Side-chain swaps in a nanobody modelled against a Methyloceanibacter surface antigen domain

The target was a surface antigen domain-containing protein from Methyloceanibacter sp., or possibly one domain of it. Its site comprised a helical face, an adjacent strand and the loop between them. Each effect described here came from comparing predicted interfaces, so structures and outcomes alike were computed rather than measured.

Target sequence: MAAASEGQQLGLSELKARLDQSDRVAAVQALDLALSELGDGVTLVWQRPERGLVGRIKPVSAFRDDKSRVCRHVVYSLALGAYQRQIEGVACREPNGSWSLG

Starting nanobody: QVQLVESGGGVVQAGGSLRLSCAASGSISSIIRQAWYRQAPGNVRRLVAAIIPDPPPENYEDSVRGRFTISRDNAENTVSLQMNSLKPEDTAIYYCNVRFKDQTNGKPTRSWGQGTQVTVSS

Computed backbone of the complex, before any changes:
Amino acid sequence: MAAASEGQQLGLSELKARLDQSDRVAAVQALDLALSELGDGVTLVWQRPERGLVGRIKPVSAFRDDKSRVCRHVVYSLALGAYQRQIEGVACREPNGSWSLG
Amino acid sequence: QVQLVESGGGVVQAGGSLRLSCAASGSISSIIRQAWYRQAPGNVRRLVAAIIPDPPPENYEDSVRGRFTISRDNAENTVSLQMNSLKPEDTAIYYCNVRFKDQTNGKPTRSWGQGTQVTVSS
Repeated sequence: MAAASEGQQLGLSELKARLDQSDRVAAVQALDLALSELGDGVTLVWQRPERGLVGRIKPVSAFRDDKSRVCRHVVYSLALGAYQRQIEGVACREPNGSWSLG
Repeated sequence: QVQLVESGGGVVQAGGSLRLSCAASGSISSIIRQAWYRQAPGNVRRLVAAIIPDPPPENYEDSVRGRFTISRDNAENTVSLQMNSLKPEDTAIYYCNVRFKDQTNGKPTRSWGQGTQVTVSS
């Protein structure tokens, strides 16, 4: 009976297939907000309660890449119902002010 | 020109609740994002919560998630922050911030409210 409460882990492609376009827009907007407004180590939680979707975004450090863009290491996770996936990555700020995942 | 009017701040005991409200008026073409920030004495202003009208995801700084709820009134360009289970560390000036498309210049821009004090006594 122990450990029955662990959620299922979806692969990235399975989780992407469950997201609708509004979910993807929300995820991109939340990432932009976290990378633009939060200090390292601070977590943003974003959610669409009607979908049962929760995401967590934590910028963890900053550096400049070889093109002098400001970049941030980021840990982010998505949970949809009982399913969840955590991803680590790097996002860099483009000249137009947007953030791109590297 | 956009004006933001905040209300609902005050003094409350730890464990209590307050509801902040922010009404936006003026020449708004479209709202891009509504948010609450807070600033404690000696600290920088920090994001607390944000909501995007369409789609309407809620975004929270993690220390307030589960205690604070951001919501908007679709008809009145009003954003609210329900604050439950308040702690002394929530003491701050709370600011409404709206990012919107300005009707006069077409550019995304921001407006800030005057701030409303929230004080949580232990």

Residues are numbered sequentially along each chain, not by an antibody scheme, and belong to the nanobody unless assigned to the target. In the starting model, Glu58, Tyr60 and Asp62 paired backbone to backbone with the target's Gln47, Val45 and Thr43. Arg33, Leu47 and much of CDR2 lay against the helix, while Tyr37 and Arg110 engaged target Glu37. Each design was made from, and compared with, the best so far, termed the incumbent.

1. The first swap, Ala50→Arg, replaced a CDR2 residue that only grazed target Leu33. Predicted binding was greatly reduced. No reliable complex emerged, perhaps because a long, charged side chain could not be accommodated beside that leucine.

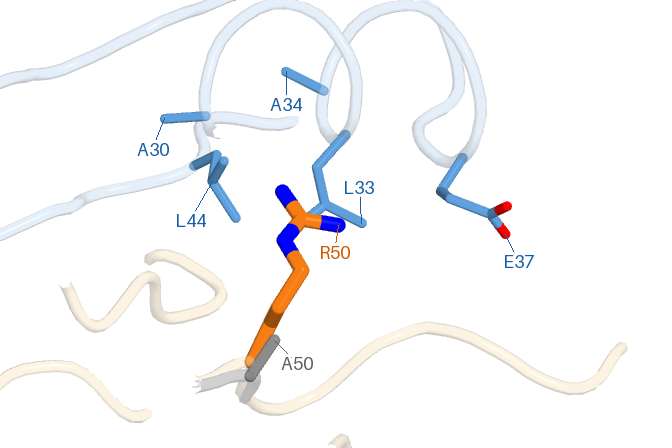
Ala50→Arg overlaid on the earlier pose near target Leu33 and Glu37, with the old side chain gray, the new one orange and target residues blue. These views use one predicted model apiece and draw its polar contacts as dashes; some don't hold up in repeat predictions, and the text doesn't count them.

2. Arg33→Asp in CDR1 was combined with Asn59→Arg in CDR2. Both original residues touched target Leu33, and Asn59 also met target Leu44 and Trp46. The pair sharply reduced predicted binding and left the nanobody's position uncertain. Either new charge may have suited this hydrophobic patch poorly.

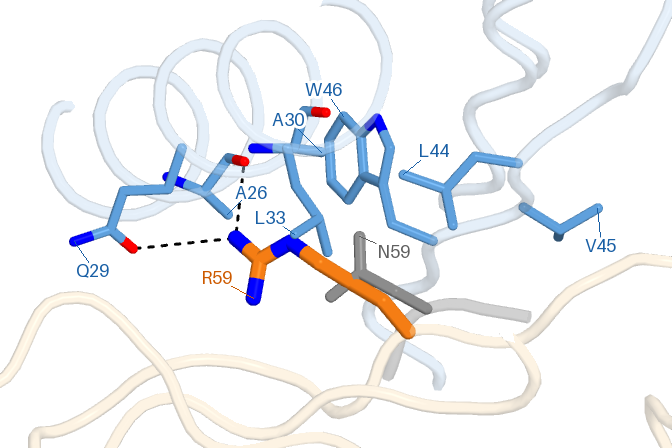
Asn59→Arg beside target Leu33, Leu44 and Trp46.

3. Ile52→Tyr and Pro56→Leu altered CDR2, where Ile52 rested on target Gln29 and Pro56 brushed target Glu50. Predicted binding was much reduced, and the model could not place the nanobody with confidence. Added bulk or the tyrosine hydroxyl might have been responsible, but the swaps were not separated.

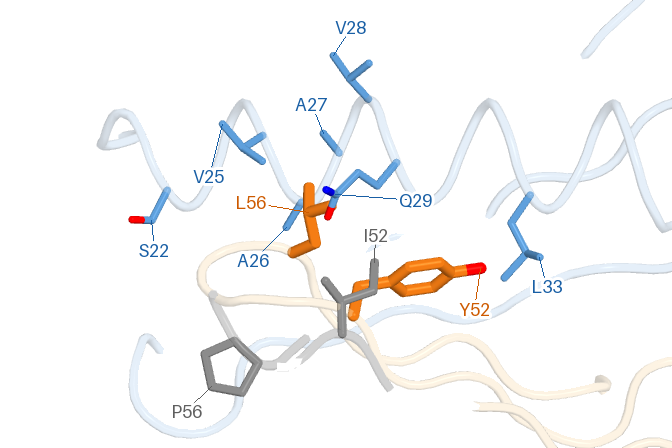
Ile52→Tyr and Pro56→Leu overlaid on the earlier pose, with target Ala26, Gln29 and Leu33.

4. Pro55→Glu changed the CDR2 residue lying against target Ser22 on the helix, and Asn59→Thr the one against target Leu33, Leu44 and Trp46. A large reduction in predicted binding followed, with no dependable pose. The loop may have needed proline's rigidity, or branched threonine may have fitted the patch badly.

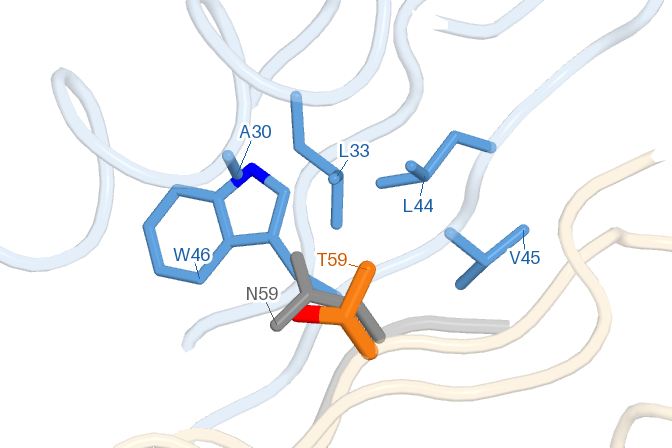
Asn59→Thr with target Leu33, Leu44 and Trp46.

5. This design carried Arg33→Pro and Glu58→Asn. Arg33 had touched target Leu33, while Glu58 had hydrogen bonded to target Gln47 in addition to their backbone pairing. Predicted binding was strongly reduced. With no trustworthy arrangement to inspect, a weakened hold on the strand was only one possible cause.

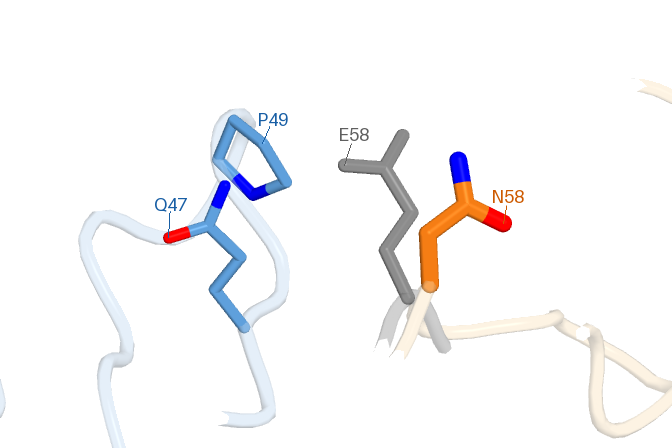
Glu58→Asn near target Gln47 and Pro49.

6. Glu58→Val and Asn59→His replaced neighbours that contacted, respectively, the target's Gln47 and its hydrophobic patch. Together they greatly reduced predicted binding. The complex was poorly defined, plausibly because a lost polar contact or a bulkier ring disturbed the segment running along the target strand.

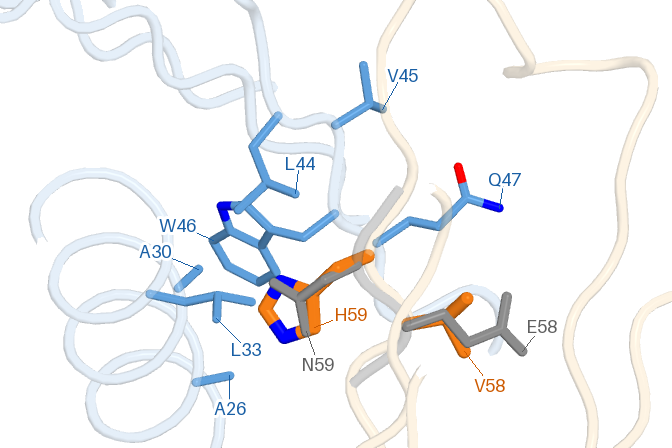
Glu58→Val and Asn59→His with target Leu33, Trp46 and Gln47.

7. Arg33→Lys and Ala50→Asp both lay by target Leu33, which the arginine pressed against and the alanine scarcely reached. Predicted binding was severely reduced, and no convincing pose was found. Since lysine preserved the positive charge, a carboxylate beside leucine seemed the likelier cause, though it was not tested alone.

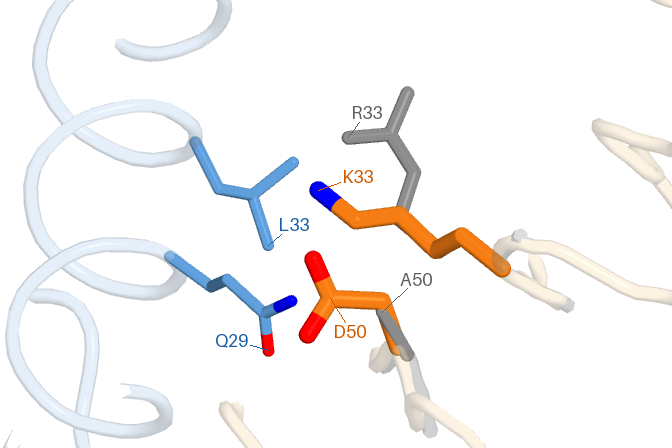
Arg33→Lys and Ala50→Asp overlaid on the earlier pose, near target Gln29 and Leu33.

8. Arg33→Pro was next paired with Pro56→Asn, replacing residues that lay on target Leu33 and skimmed target Glu50. Predicted binding was essentially unchanged, and the starting nanobody remained the incumbent. Neither new residue held a steady contact; Pro55 gained target Ala26, and Leu47 lost target Leu38. Arg33 thus appeared dispensable, which cast suspicion on Glu58→Asn in design 5.

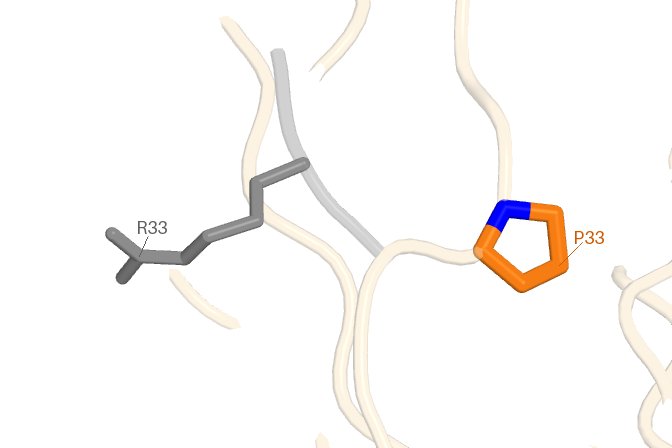
Arg33→Pro, with the old binder overlaid on the new pose and no target residue close enough to draw.

9. The single swap Pro57→Asp changed a CDR2 residue resting on target Ala26. Predicted binding was improved, and this design became the incumbent. Asp57 kept that contact and also reached target Arg48, which gained a hydrogen bond to the Pro56 backbone. Leu47 shifted from target Leu38 to target Glu37. An acidic group near the arginine probably helped, although no salt bridge was modelled.

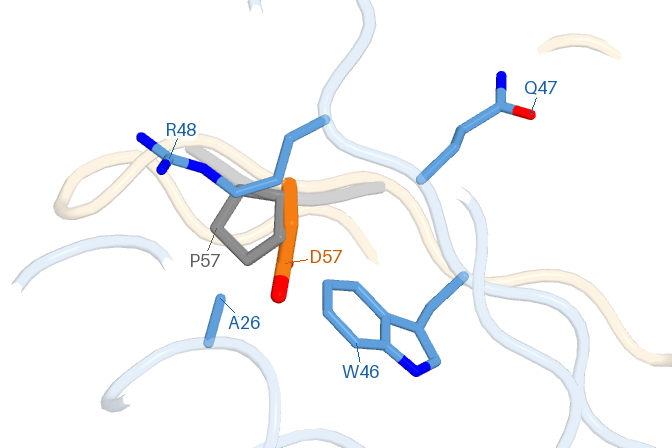
Pro57→Asp among target Ala26, Trp46 and Arg48.

10. With Asp57 in place, Pro56→Asp replaced the residue whose backbone bonded to target Arg48. This left predicted binding about the same, and the swap was not kept. Asp56 made no lasting contact. Asp57 formed a salt bridge with target Arg48 and Leu47 regained target Leu38, but the loop lost its packing on target Ser22, Val25 and Ala26. These gains and losses may have cancelled.

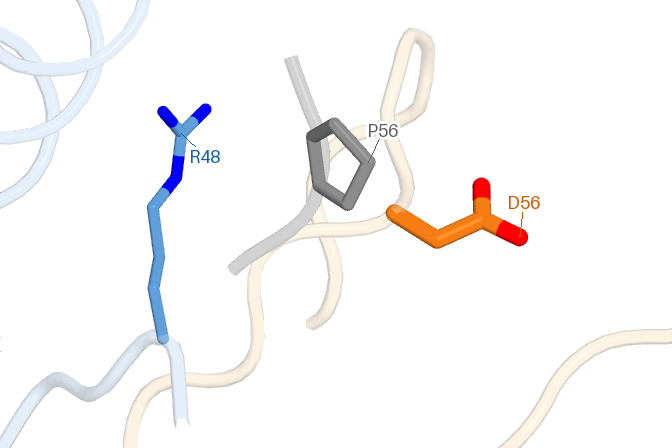
Pro56→Asp beside target Arg48.

11. Asp57→Gly removed the side chain lying against target Ala26 and Arg48. Predicted binding was reduced. The nanobody adopted a different pose, in which Gly57 only brushed target Leu44, Val45 and Trp46. Glycine presumably offered too little packing and too much freedom to hold the loop in place.

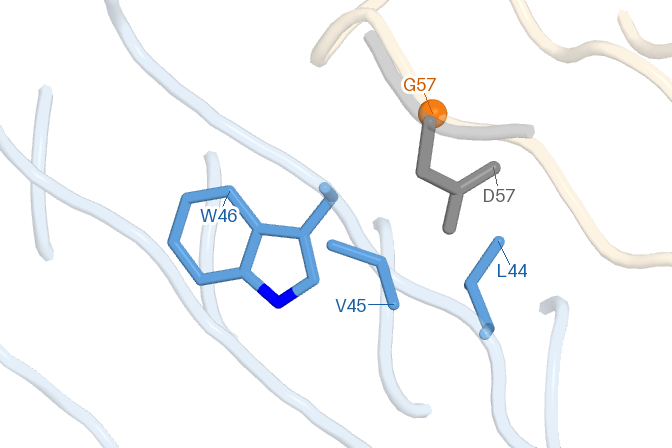
Asp57→Gly near target Leu44, Val45 and Trp46, with the old binder overlaid on the new pose.

12. Pro55→Tyr put an aromatic ring where proline met target Ser22 and Val25. On its own, it greatly reduced predicted binding. No credible complex was obtained, suggesting that this position needed proline's compact shape or its constrained backbone.

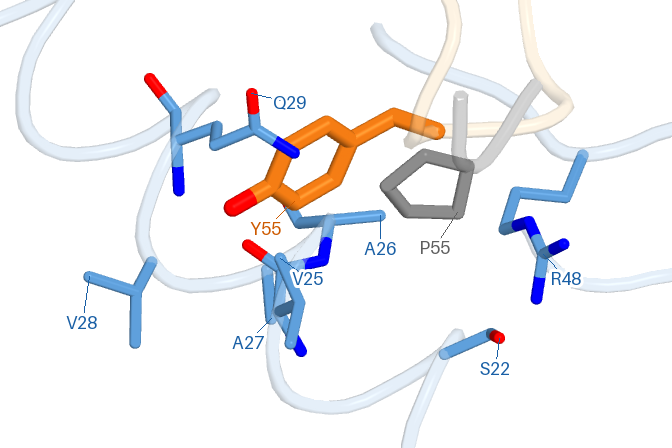
Pro55→Tyr overlaid on the earlier pose, with target Ser22, Val25 and Ala26.

13. Pro55→Leu was joined by Glu58→Val. The proline had touched target Ser22 and Val25, and the glutamate had bonded to target Gln47 and leaned on target Pro49. Predicted binding was sharply reduced. Yet Leu55 kept proline's contacts, adding target Ala26 and a backbone hydrogen bond to target Arg48. Val58 retained the backbone pairing and lay against target Gln47, but lost the additional hydrogen bond and the contact with target Pro49, while Leu47 left target Glu37. The contacts did not readily explain so large a fall.

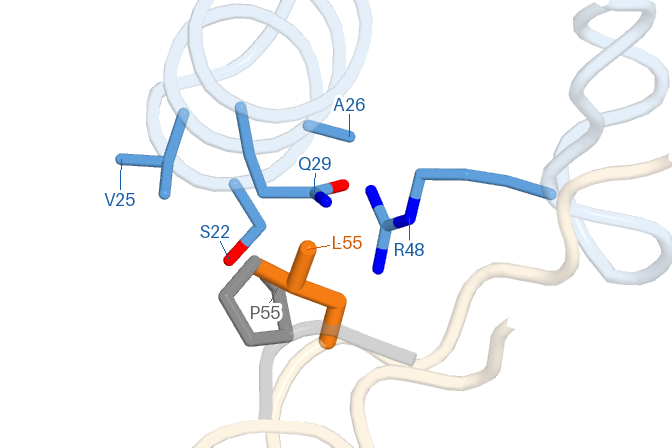
Pro55→Leu with target Ser22, Val25, Ala26 and Arg48.

14. Asp57→Gly and Asn59→Lys changed the residues facing target Ala26 and Arg48 and the hydrophobic patch, respectively. The reduction in predicted binding was large, and the pose was unresolved. Glycine alone had cost less, so lysine probably added harm by bringing charge into the patch.

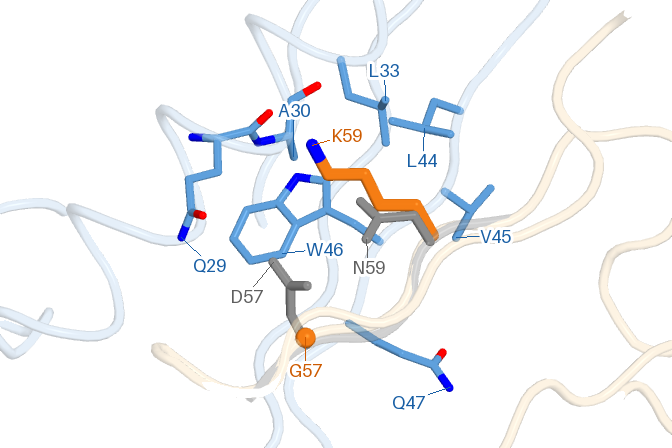
Asp57→Gly and Asn59→Lys overlaid on the earlier pose, with target Leu33, Leu44 and Trp46.

15. Pro55→Val and Pro56→Ile exchanged consecutive prolines, the first touching target Ser22 and Val25, the second bonding through its backbone to target Arg48. Predicted binding was heavily reduced, with no reliable placement. As position 56 had tolerated other residues, the loss of Pro55 was the more probable cause.

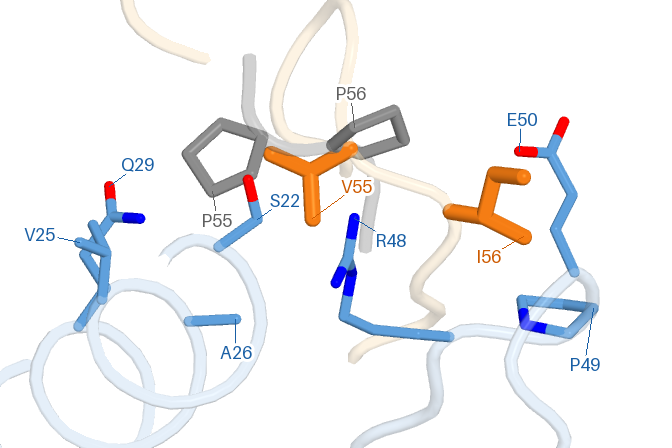
Pro55→Val and Pro56→Ile overlaid on the earlier pose, near target Ser22, Val25 and Arg48.

16. Asp57→Arg reversed the charge of the residue against target Ala26 and Arg48. Predicted binding was greatly reduced. Arg57 kept target Ala26 but left target Arg48, possibly through repulsion, and hydrogen bonded to target Gln29. Meanwhile Ile52, Asn59 and Leu47 lost their respective contacts with the target's Gln29, Trp46 and Glu37.

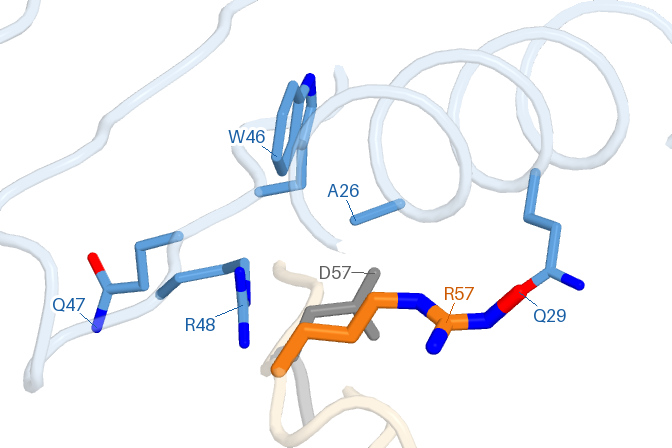
Asp57→Arg among target Ala26, Gln29 and Arg48.

17. Ile52→Phe and Pro56→Ile replaced the residues that rested on target Gln29 and bonded to target Arg48. The pair improved predicted binding and joined Asp57 in the new incumbent. Phe52 stayed on target Gln29, Ile56 traded the backbone hydrogen bond for packing on target Pro49, and Leu47 recovered target Leu38. Broader nonpolar contact probably helped, though neither swap could be credited alone. The contrast with design 3 suggested that bulk itself had not been the obstacle there.

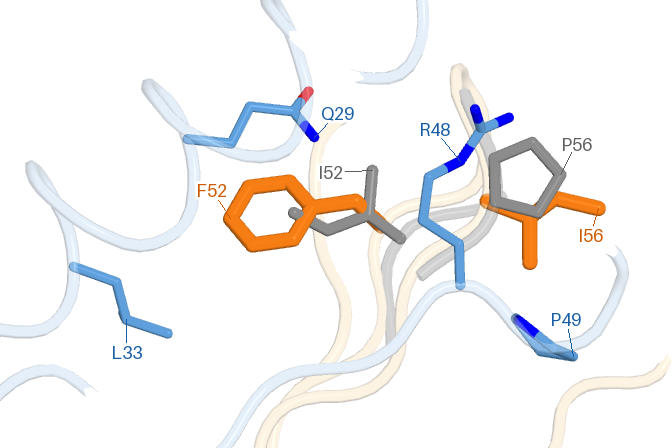
Ile52→Phe and Pro56→Ile with target Gln29, Leu33, Arg48 and Pro49.

18. Asp57→Thr was combined with Glu58→Pro. In the incumbent, Asp57 touched target Ala26 and hydrogen bonded to target Gln29, while Glu58 engaged target Gln47 and Pro49. Predicted binding was improved, and both swaps were kept. Thr57 lay against target Ala26 and Trp46, and Pro58 rested on target Gln47 with the backbone pairing intact. Asp54 gained a backbone hydrogen bond to target Gln29, and Ile56 lost target Pro49. Threonine's methyl group may have suited the tryptophan, and proline may have stiffened the segment, but their contributions were not separated.

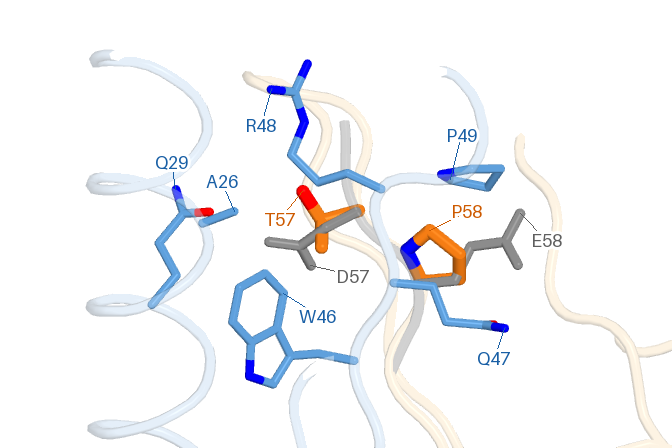
Asp57→Thr and Glu58→Pro with target Ala26, Gln29, Trp46 and Gln47.

Design 18 was the best overall, differing from the start by Ile52→Phe, Pro56→Ile, Pro57→Thr and Glu58→Pro. Its interface was modelled with confidence, and its predicted binding was greatly improved over that of the starting nanobody.

Final sequence: QVQLVESGGGVVQAGGSLRLSCAASGSISSIIRQAWYRQAPGNVRRLVAAIFPDPITPNYEDSVRGRFTISRDNAENTVSLQMNSLKPEDTAIYYCNVRFKDQTNGKPTRSWGQGTQVTVSS

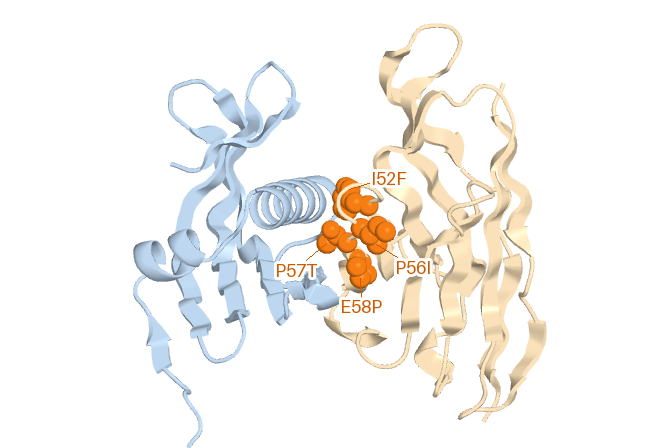
The whole final complex, with the target pale blue, the binder pale orange and side chains that differ from the start as orange spheres.

Taken together, the predictions favoured a binder that paired its backbone with the target at positions 58, 60 and 62 while CDR2 covered the helix. Tyr37 and Arg110 at target Glu37, Leu47 on target Leu33, and the salt bridge from Asp62 to target Arg56 completed the interface, although none was varied. The preferred loop had an aromatic Phe52 over target Gln29 and Leu33, introduced with nonpolar Ile56, and a compact, rigid Pro55 against the helix. Position 57 did best with a short polar side chain, either aspartate or, alongside Pro58, threonine. Small, neutral Asn59 appeared to suit the patch formed by target Leu33, Leu44 and Trp46, whereas positions 33 and 56 allowed some variation.

The predictions disfavoured charge at position 50, glycine or arginine at 57, and every tested replacement of Pro55. Designs that replaced Asn59, or carried Tyr52, Asn58 or Val58, also fared poorly, but always contained a second swap, so those cautions were less certain.